Student: The target is the Ribonucleases P/MRP subunit Pop8-like domain-containing protein from Candida: MNNYTNYYLFEQSFPDPSIHQDETKLLEYDNNIDIDMITWKSIILLSLNKLYGLIGESSPFDLLTKIDSKTILIRIHKDDFFKFNNSLMSWTFNLNMYYPIDVGCYVKVINLGEFVGLSI

The starting nanobody, numbered sequentially like the target, is: QVQLQESGGGLVQPGGSLRLSCAASGLTFIAISMSWYRQAPGKERELVATTIAGDPEAQYADSVKGRFTISRDNAKNTVSLQMNSLKPEDTAVYYCNLLVYRRGRDINYWGQGTQVTVSS

This is the structural model for those sequences.
């Protein structure tokens, strides 16, 4: 049991609401985007650096496993959660940085809190 | 549809051992966690043990540490609970739980439960 860390999901999403309501486009992106561990690390470090500089970039985190092509399970120190959340929420980037897909995106943080398998 | 089948419960004397097993069918997604819960008469359901995808260290309730061992067989989509040095206070219905995340929501799947009774 680790009293100082929590588990979170980081999920790549789109700020354009029209994409969210277009099931054909969502399926197309699901089939053509598979964010690997190295790319996840790059996205996270860049977002931390953009908001908090090198001090932010030194924040520890553990990438545990991919849940699907656009979602990763991560473990972060409880005291650092808002730093990661603020960094990711404040940064939109183009997926063409990593894939041949020209679309704006961001990373959504899903706080599992003390979900059933972690608490008490 | 995802279905969970627990087995291995029964009547055992104090100090004895039991192994619970939970077989998942219809699971097409990675489970974030696989867990065992228990509920004694007149008490709330409580977490006993859990495994988190990508984290090699299982987590246990303090009351069972050192006596119970959770294990996961990904090839068979099963999770097991080895219960040693059983005490009367371990008497409960034991439930298997899987936590799955997909398309912006978390889903908990529960088994029907298996009775464990520790009595002299």
């Amino acid at each position: 049991m680790n009293n100082y860390t929590n588990y979170y999901l980081f999920e790549q999403s789109f700020p354009d609401p029209s994409i969210h309501q277009d099931e054909t486009k969502l399926l197309e992106y699901d089939n053509n985007i598979d964010i690997d561990m190295i790319t996840w690390k790059s996205i996270i470090l860049l977002s931390l650096n953009k908001l908090y500089g090198l001090i932010g970039e030194s924040s520890p985190f553990d990438l545990l496993t991919k849940i699907d092509s656009k979602t990763i399970l991560i473990r972060i120190h409880k005291d650092d959660f808002f730093k990661f959340n603020n960094s990711l929420m404040s940064w939109t980037f183009n997926l063409n940085m990593y894939y041949p897909i020209d679309v704006g995106c961001y990373v959504k943080v899903i706080n599992l809190g003390e979900f059933v398998g972690l608490s008490i | 549809q995802v279905q969970l089948q627990e087995s291995g419960g029964g009547l055992v004397q104090p100090g004895g051992s039991l192994r619970l097993s939970c077989a998942a069918s219809g699971l097409t997604f990675i489970a974030i966690s696989m867990s065992w819960y228990r509920q004694a008469p007149g008490k709330e359901r409580e977490l006993v043990a859990t495994t988190i995808a990508g984290d090699p260290e299982a987590q246990y309730a303090d009351s069972v540490k050192g006596r119970f061992t959770i294990s996961r067989d990904n090839a068979k989509n099963t999770v097991s609970l080895q219960m040693n040095s059983l005490k009367p206070e371990d008497t409960a219905v034991y439930y298997c739980n899987l936590l799955v995340y997909r398309r912006g929501r978390d889903i908990n799947y529960w088994g029907q439960g298996t009775q464990v009774t520790v009595s002299s």

Tutor: The structures and binding changes all come from a computational model, not from measurement.

Student: The binder's S33, in CDR1, has no stable target contact. Should S33R bind worse than the starting design?

Tutor: Yes, it is predicted to bind worse, so the start remains the running best. R33 reaches target L118 and binder Q59 meets target M1, but Q59 loses its hydrogen bond to target Y7, and binder Y101 its packing against target E11. Fitting arginine in may disturb these contacts.

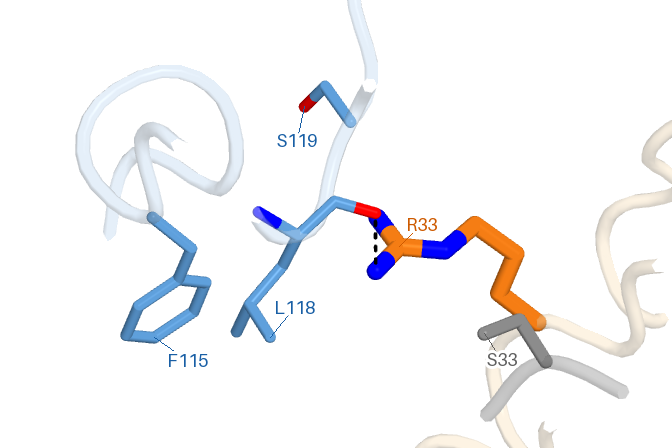
S33R near target F115, L118 and S119, with the old side chain gray, the new one orange and target residues blue. Throughout, dashed lines are the polar contacts of just the one model drawn; the text goes by what most predictions agree on, which may be fewer bonds.

Student: Binder G54 in CDR2 grazes target L64 and T65. In CDR3, N97 has no lasting contact, while Y101 lies against target L9, E11, T71 and I110 and hydrogen-bonds to E11. Does G54N/N97T/Y101R make the binder less effective?

Tutor: Yes, far less, by prediction. No reliable bound arrangement emerges, so contacts cannot identify the mutation responsible.

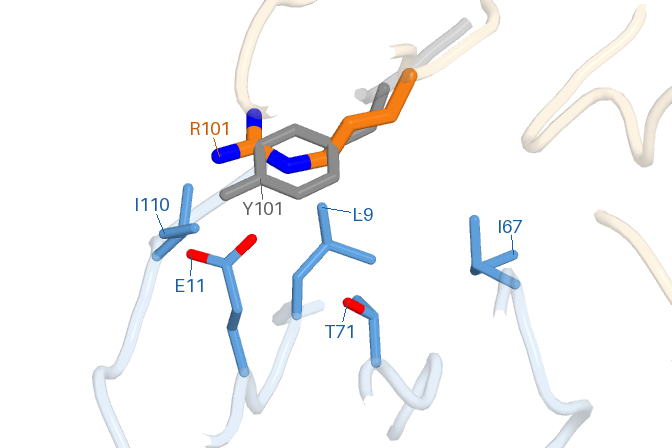
Y101R with target L9, E11, I67, T71 and I110.

Student: True or false: A58P, at a CDR2 position with no regular target contact, would boost affinity.

Tutor: False; predicted affinity stays about level, and A58 stays. Proline makes no lasting contact either, which may explain the tolerance.

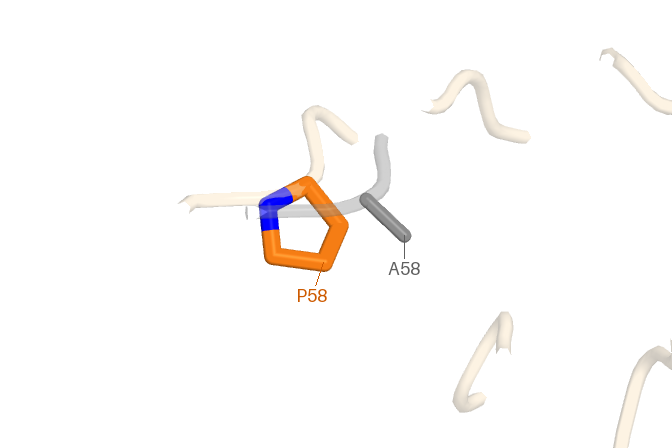
A58P, with no target residue near enough to draw.

Student: Evaluate S33R/L99F/D106L. In CDR3, L99 touches target F115, while D106, like S33, has no consistent partner.

Tutor: It probably outperforms the start, and becomes the running best. The binder shifts, and its Q59 loses the hydrogen bond to target Y7. R33 hydrogen-bonds to the target's F115 backbone, F99 meets target L112 and V116, and L106 also meets L112. Covering that hydrophobic patch plausibly helps. Since S33R alone fares worse, the CDR3 pair seems to matter, though their shares cannot be separated.

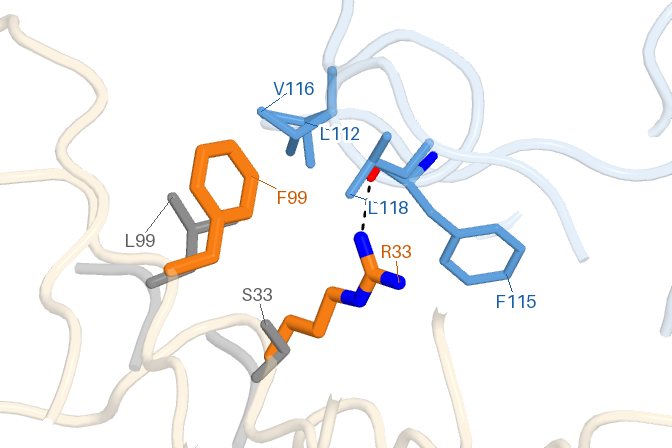
L99F and S33R with target L112, F115, V116 and L118.

Student: Binder I32 in CDR1 sits against target L9, L73 and L112, and F99 against target L112 and V116. Is I32S/F99W a poorer binder than the running best?

Tutor: Yes, far poorer in the model, with no dependable placement. Serine gives up hydrophobic surface and tryptophan adds bulk; either could be responsible.

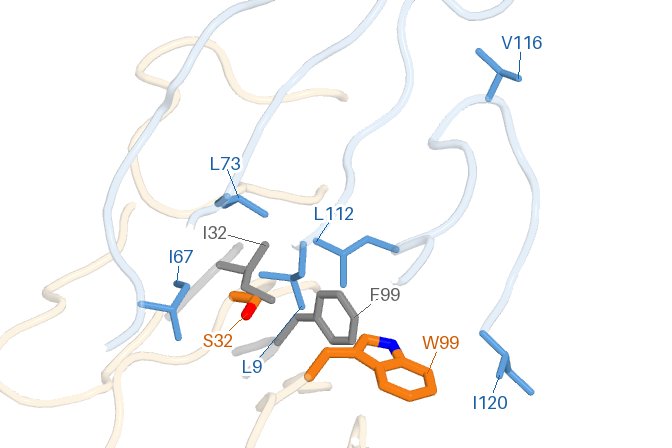
I32S and F99W with target L9, L73, L112 and V116.

Student: Binder I30 in CDR1 only brushes target T65, K66 and I67. In deciding what to keep, should we expect I30M to bind worse?

Tutor: No, the prediction is about the same, so I30 stays. Methionine rests on target T65, apparently trading one modest contact for another.

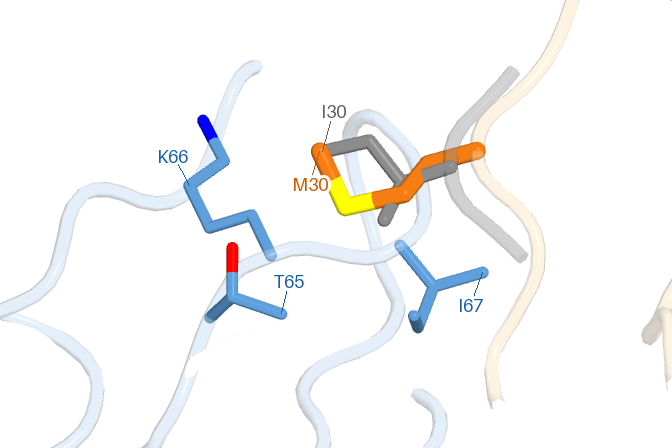
I30M with target T65, K66 and I67.

Student: Binder D55 in CDR2 hydrogen-bonds to target Y7 and forms a salt bridge with target R75. G54 skims target L64 and T65, and N108 in CDR3 has no stable contact. Does G54W/D55E/N108V make binding less effective?

Tutor: Yes, it is computed to be far less effective, and the binder's placement is uncertain. Tryptophan may crowd the loop, or the longer glutamate may misalign the charge, but neither is tested alone.

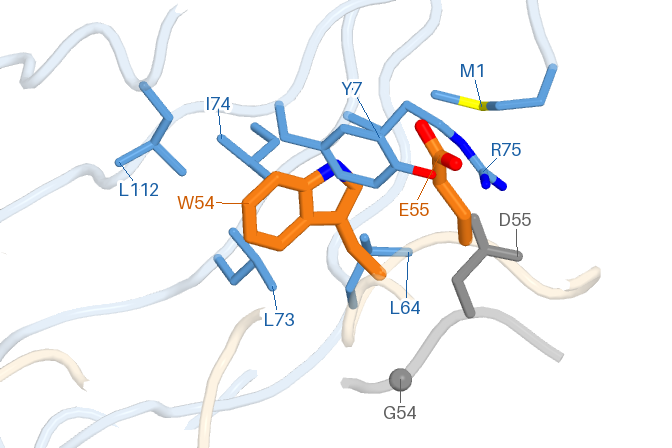
G54W and D55E laid onto the earlier design's pose, with target Y7, L64, L73 and R75.

Student: In CDR2, I52 contacts target Y7, and G54 lightly touches target L64 and T65. True or false: I52V/G54S would raise affinity.

Tutor: False; predicted affinity falls. V52 still meets target Y7, binder D55 adds packing there, and S54 reaches target L64, so the contacts do not explain the decline.

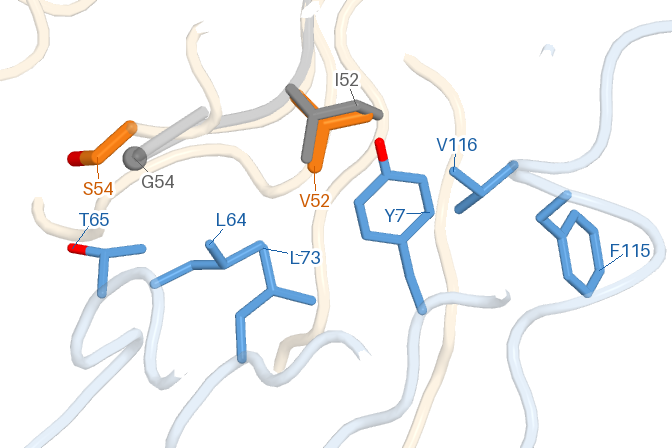
I52V and G54S with target Y7, L64 and T65.

Student: Evaluate R33I/G54L/D55T. Binder R33 bonds to the target's F115 backbone, G54 grazes target L64 and T65, and D55 pairs with target Y7 and R75.

Tutor: It probably underperforms the running best by a wide margin. In a shifted pose, I33 meets target F115 and V116, L54 target T65, and T55 target L64. Binder E57 takes over bonding to target Y7, while I32 trades target L73 and L112 for I67. The new contacts seemingly cannot repay the lost salt bridge, backbone bond and packing.

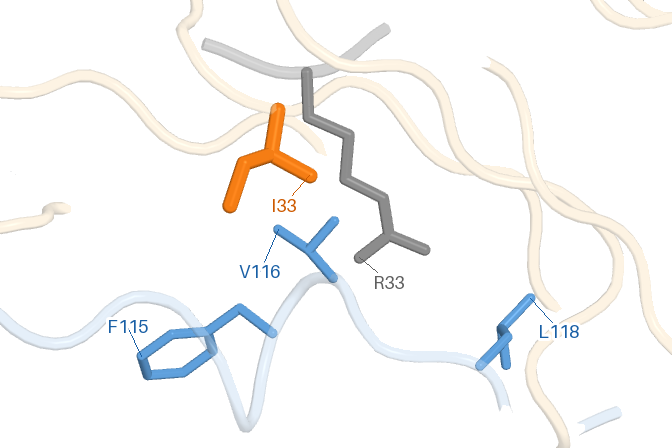
R33I with target F115, V116 and L118.

Student: Binder F29 in CDR1 has no persistent target contact. Is the F29M variant a poorer binder?

Tutor: No, it is predicted to be better and becomes the running best. M29 settles against target I67, and neighbouring binder I30 gains both packing and a backbone-to-backbone hydrogen bond with that residue. Flexible methionine may let CDR1 approach the target strand more closely than the rigid ring does.

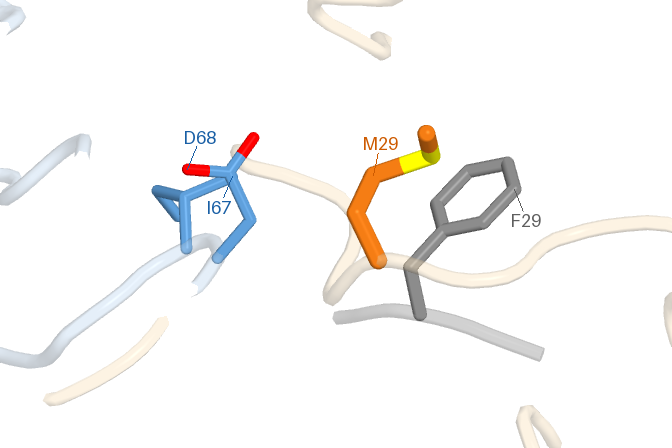
F29M with target I67 and D68.

Student: Binder I32 contacts target L9, L73 and L112, and Y101 target L9, E11, T71 and I110. Should I32S/Y101L bind worse than the running best?

Tutor: Yes, much worse by prediction, with no trustworthy pose. Both mutations shrink side chains around target L9, and leucine cannot hydrogen-bond to target E11, so the pair probably undermines one shared patch.

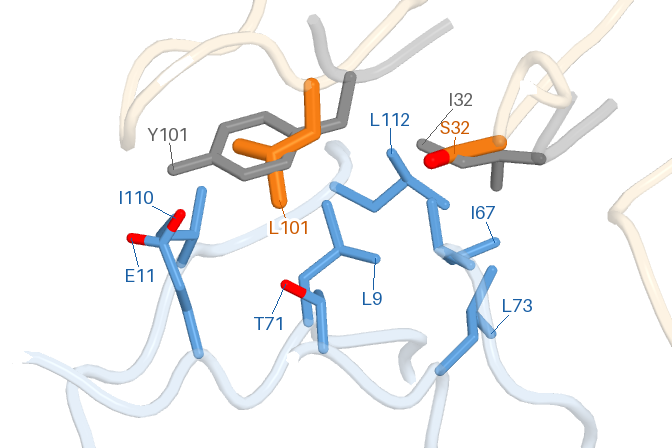
Y101L and I32S with target L9, E11, L73 and I110.

Student: In the current model, binder F99 only brushes target F115. Does F99M make the binder less effective?

Tutor: Yes, weaker binding is expected. M99 just grazes target L112, and the binder moves: its L47 and T50 meet target F115, while M29 and I30 lose their hold on target I67, backbone bond included. The phenyl ring may help set the binder's orientation despite its light contact.

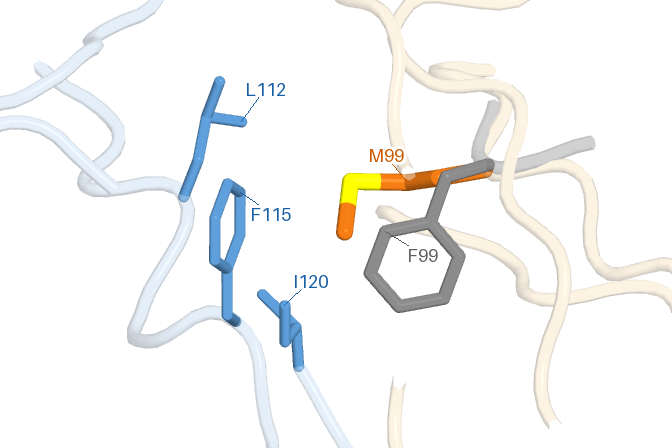
F99M with target L112, F115 and I120.

Student: True or false: Y101N, replacing the binder's tyrosine against target L9, E11, T71 and I110, would boost affinity.

Tutor: False; computed affinity drops sharply. N101 retains only target L9, and the hydrogen bond to target E11 disappears, although binder F99 gains target L112. Asparagine is polar but probably too short to span this surface.

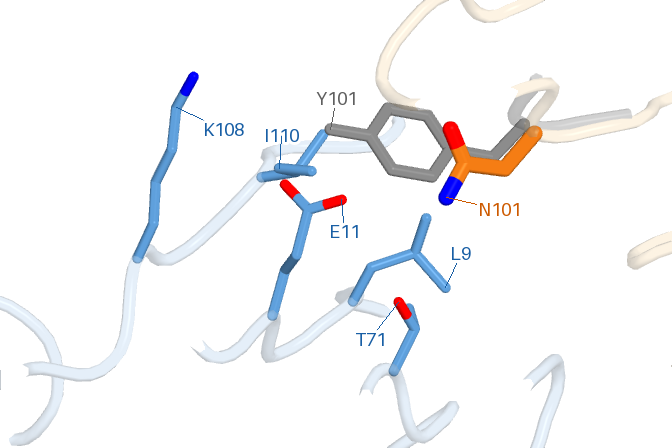
Y101N with target L9, E11, T71 and I110.

Student: Binder R33 now skims target F115, V116 and L118, and L106 rests on target L112. How does R33I/L106I compare with the running best?

Tutor: It probably falls far short. I33 meets target V116 and I106 target F115 in a shifted pose. Binder I32 picks up target I67, but M29 and I30 lose it, along with the backbone bond. That displacement may be the cost, whichever mutation causes it.

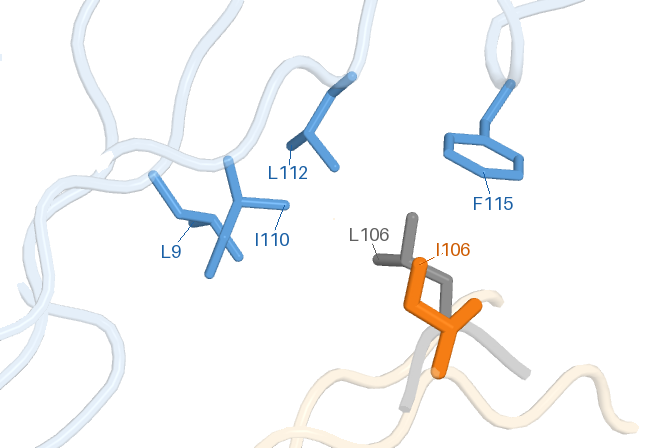
L106I with target L9, I110, L112 and F115.

Student: Neither P56 in CDR2 nor N108 in CDR3 holds a target contact. Is P56D/N108D a poorer binder?

Tutor: No, it is modelled as a better one and becomes the running best. Neither aspartate makes a stable contact, though binder T50 gains target L118. The contacts explain little here; altered loop flexibility or overall charge might contribute.

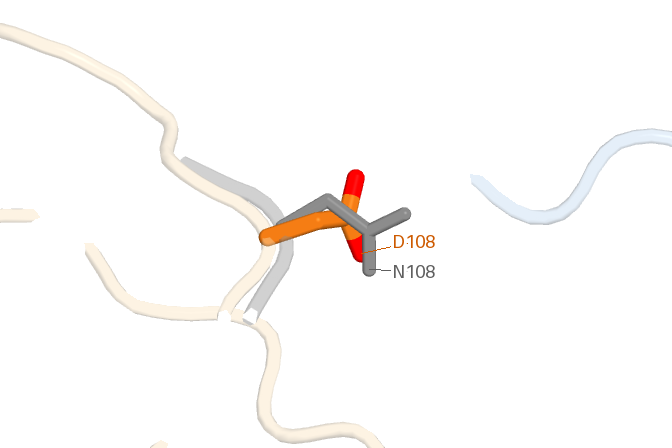
N108D, with no target residue near enough to draw.

Student: Binder R33 now bonds to the target's V116 backbone and touches its L118, while L106 meets target L112. Should R33K/L106K bind worse?

Tutor: Yes, it is predicted to be worse. K33 and K106 hydrogen-bond to the target backbone at F115 and N111 respectively, but the packing on target L118 and L112 from these positions goes, and binder M29 leaves target I67. The polar contacts apparently do not compensate.

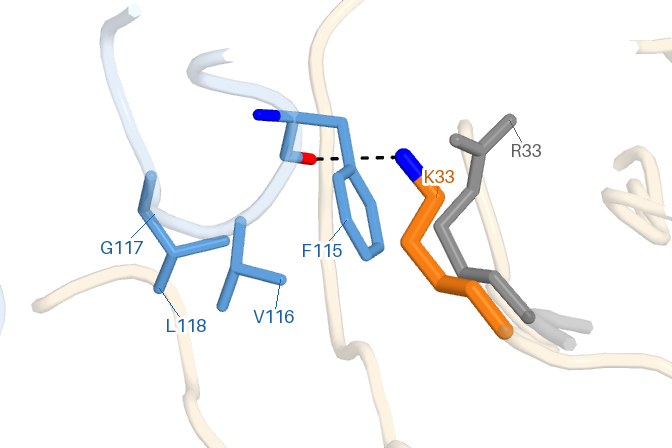
R33K with target F115, V116, G117 and L118.

Student: Binder Y101 still covers target L9, E11, T71 and I110. Does Y101R alone make binding less effective?

Tutor: Yes, less effective in the model. Arginine keeps target L9 and I110 and forms a salt bridge with E11, but loses T71 and approaches the target's positively charged K108. Its length may preserve part of tyrosine's role, while repulsion offsets the salt bridge.

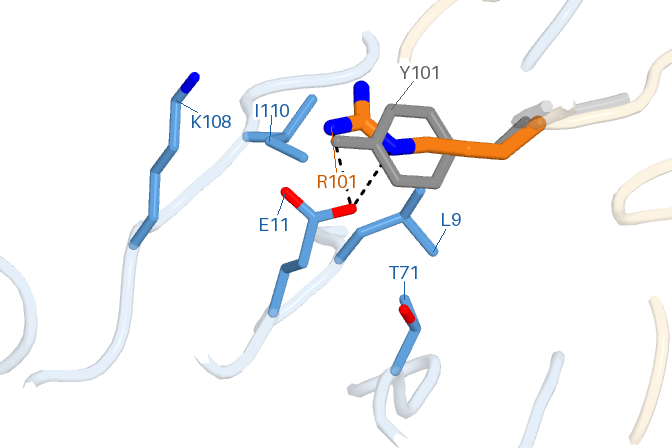
Y101R with target L9, E11, T71, K108 and I110.

Student: Binder I52 touches target Y7 and V116, G54 brushes target L64 and T65, and Y101 spans its patch around target E11. True or false: I52L/G54N/Y101K would increase affinity.

Tutor: False; predicted affinity falls steeply, and no convincing complex forms. Lysine lacks the ring and might be repelled by target K108, but the CDR2 mutations could also contribute.

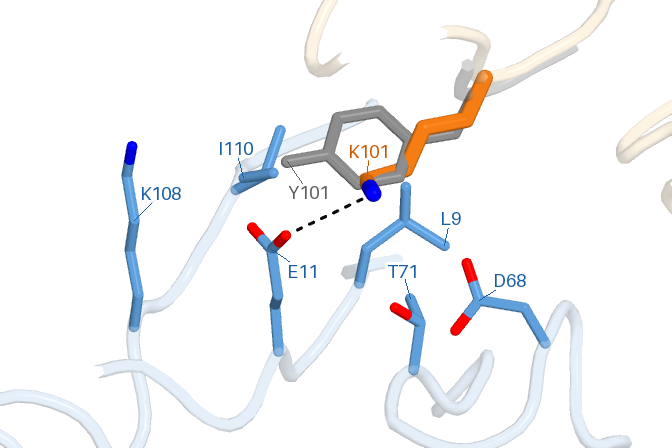
Y101K with target L9, E11, T71, K108 and I110.

Student: Evaluate I52A/F99W. Binder I52 lies against target Y7 and V116, and F99 now against target V116 and G117.

Tutor: It probably underperforms greatly, and the model cannot place it reliably. Alanine may leave a gap and tryptophan may crowd the target loop, but their effects are not separated.

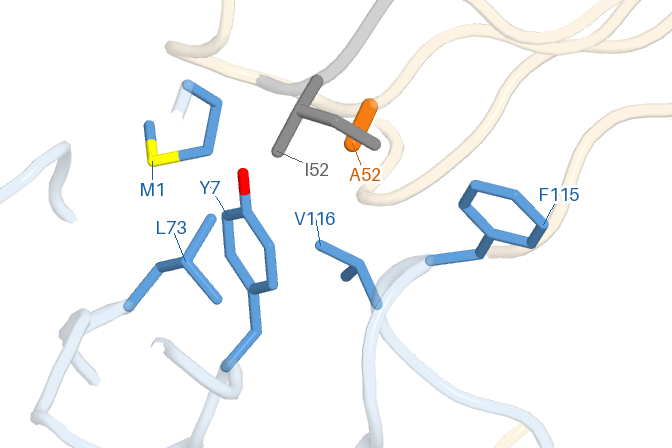
I52A with target Y7, L73, F115 and V116.

Student: Which design is best overall?

Tutor: The one carrying F29M/S33R/P56D/L99F/D106L/N108D. It has a confidently modelled interface and is predicted to bind far better than the start: QVQLQESGGGLVQPGGSLRLSCAASGLTMIAIRMSWYRQAPGKERELVATTIAGDDEAQYADSVKGRFTISRDNAKNTVSLQMNSLKPEDTAVYYCNLFVYRRGRLIDYWGQGTQVTVSS

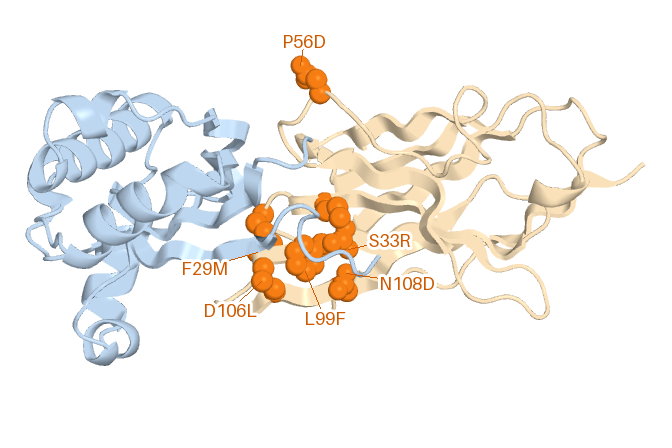
The final complex, with the target pale blue, the binder pale orange and side chains that differ from the start as orange spheres.

Student: What does this target want from a binder?

Tutor: The predictions favor hydrophobic cover for its strands: binder I32 on target L9, L73 and L112, L106 on target L112, and a flexible M29 on target I67, where binder I30 pairs backbone to backbone. Along the target's F115 to L118 loop, they favor phenylalanine at binder position 99 with a backbone-bonding arginine at 33, although that arginine alone does not help. Binder I52 bridges target Y7 and V116.

They also favor two polar anchors: aspartate at binder position 55 for target Y7 and R75, and tyrosine at 101, which covers target L9, T71 and I110 while bonding to E11 without adding charge. The aspartates at 56 and 108 help as a pair, for unclear reasons.

Single mutations argue against a short polar or positive side chain at binder position 101, and against methionine at 99. With less certainty, since these appear only in combinations, the predictions also discourage serine at 32, isoleucine at 33, tryptophan at 99, and replacing the binder's I52, G54, D55 or L106.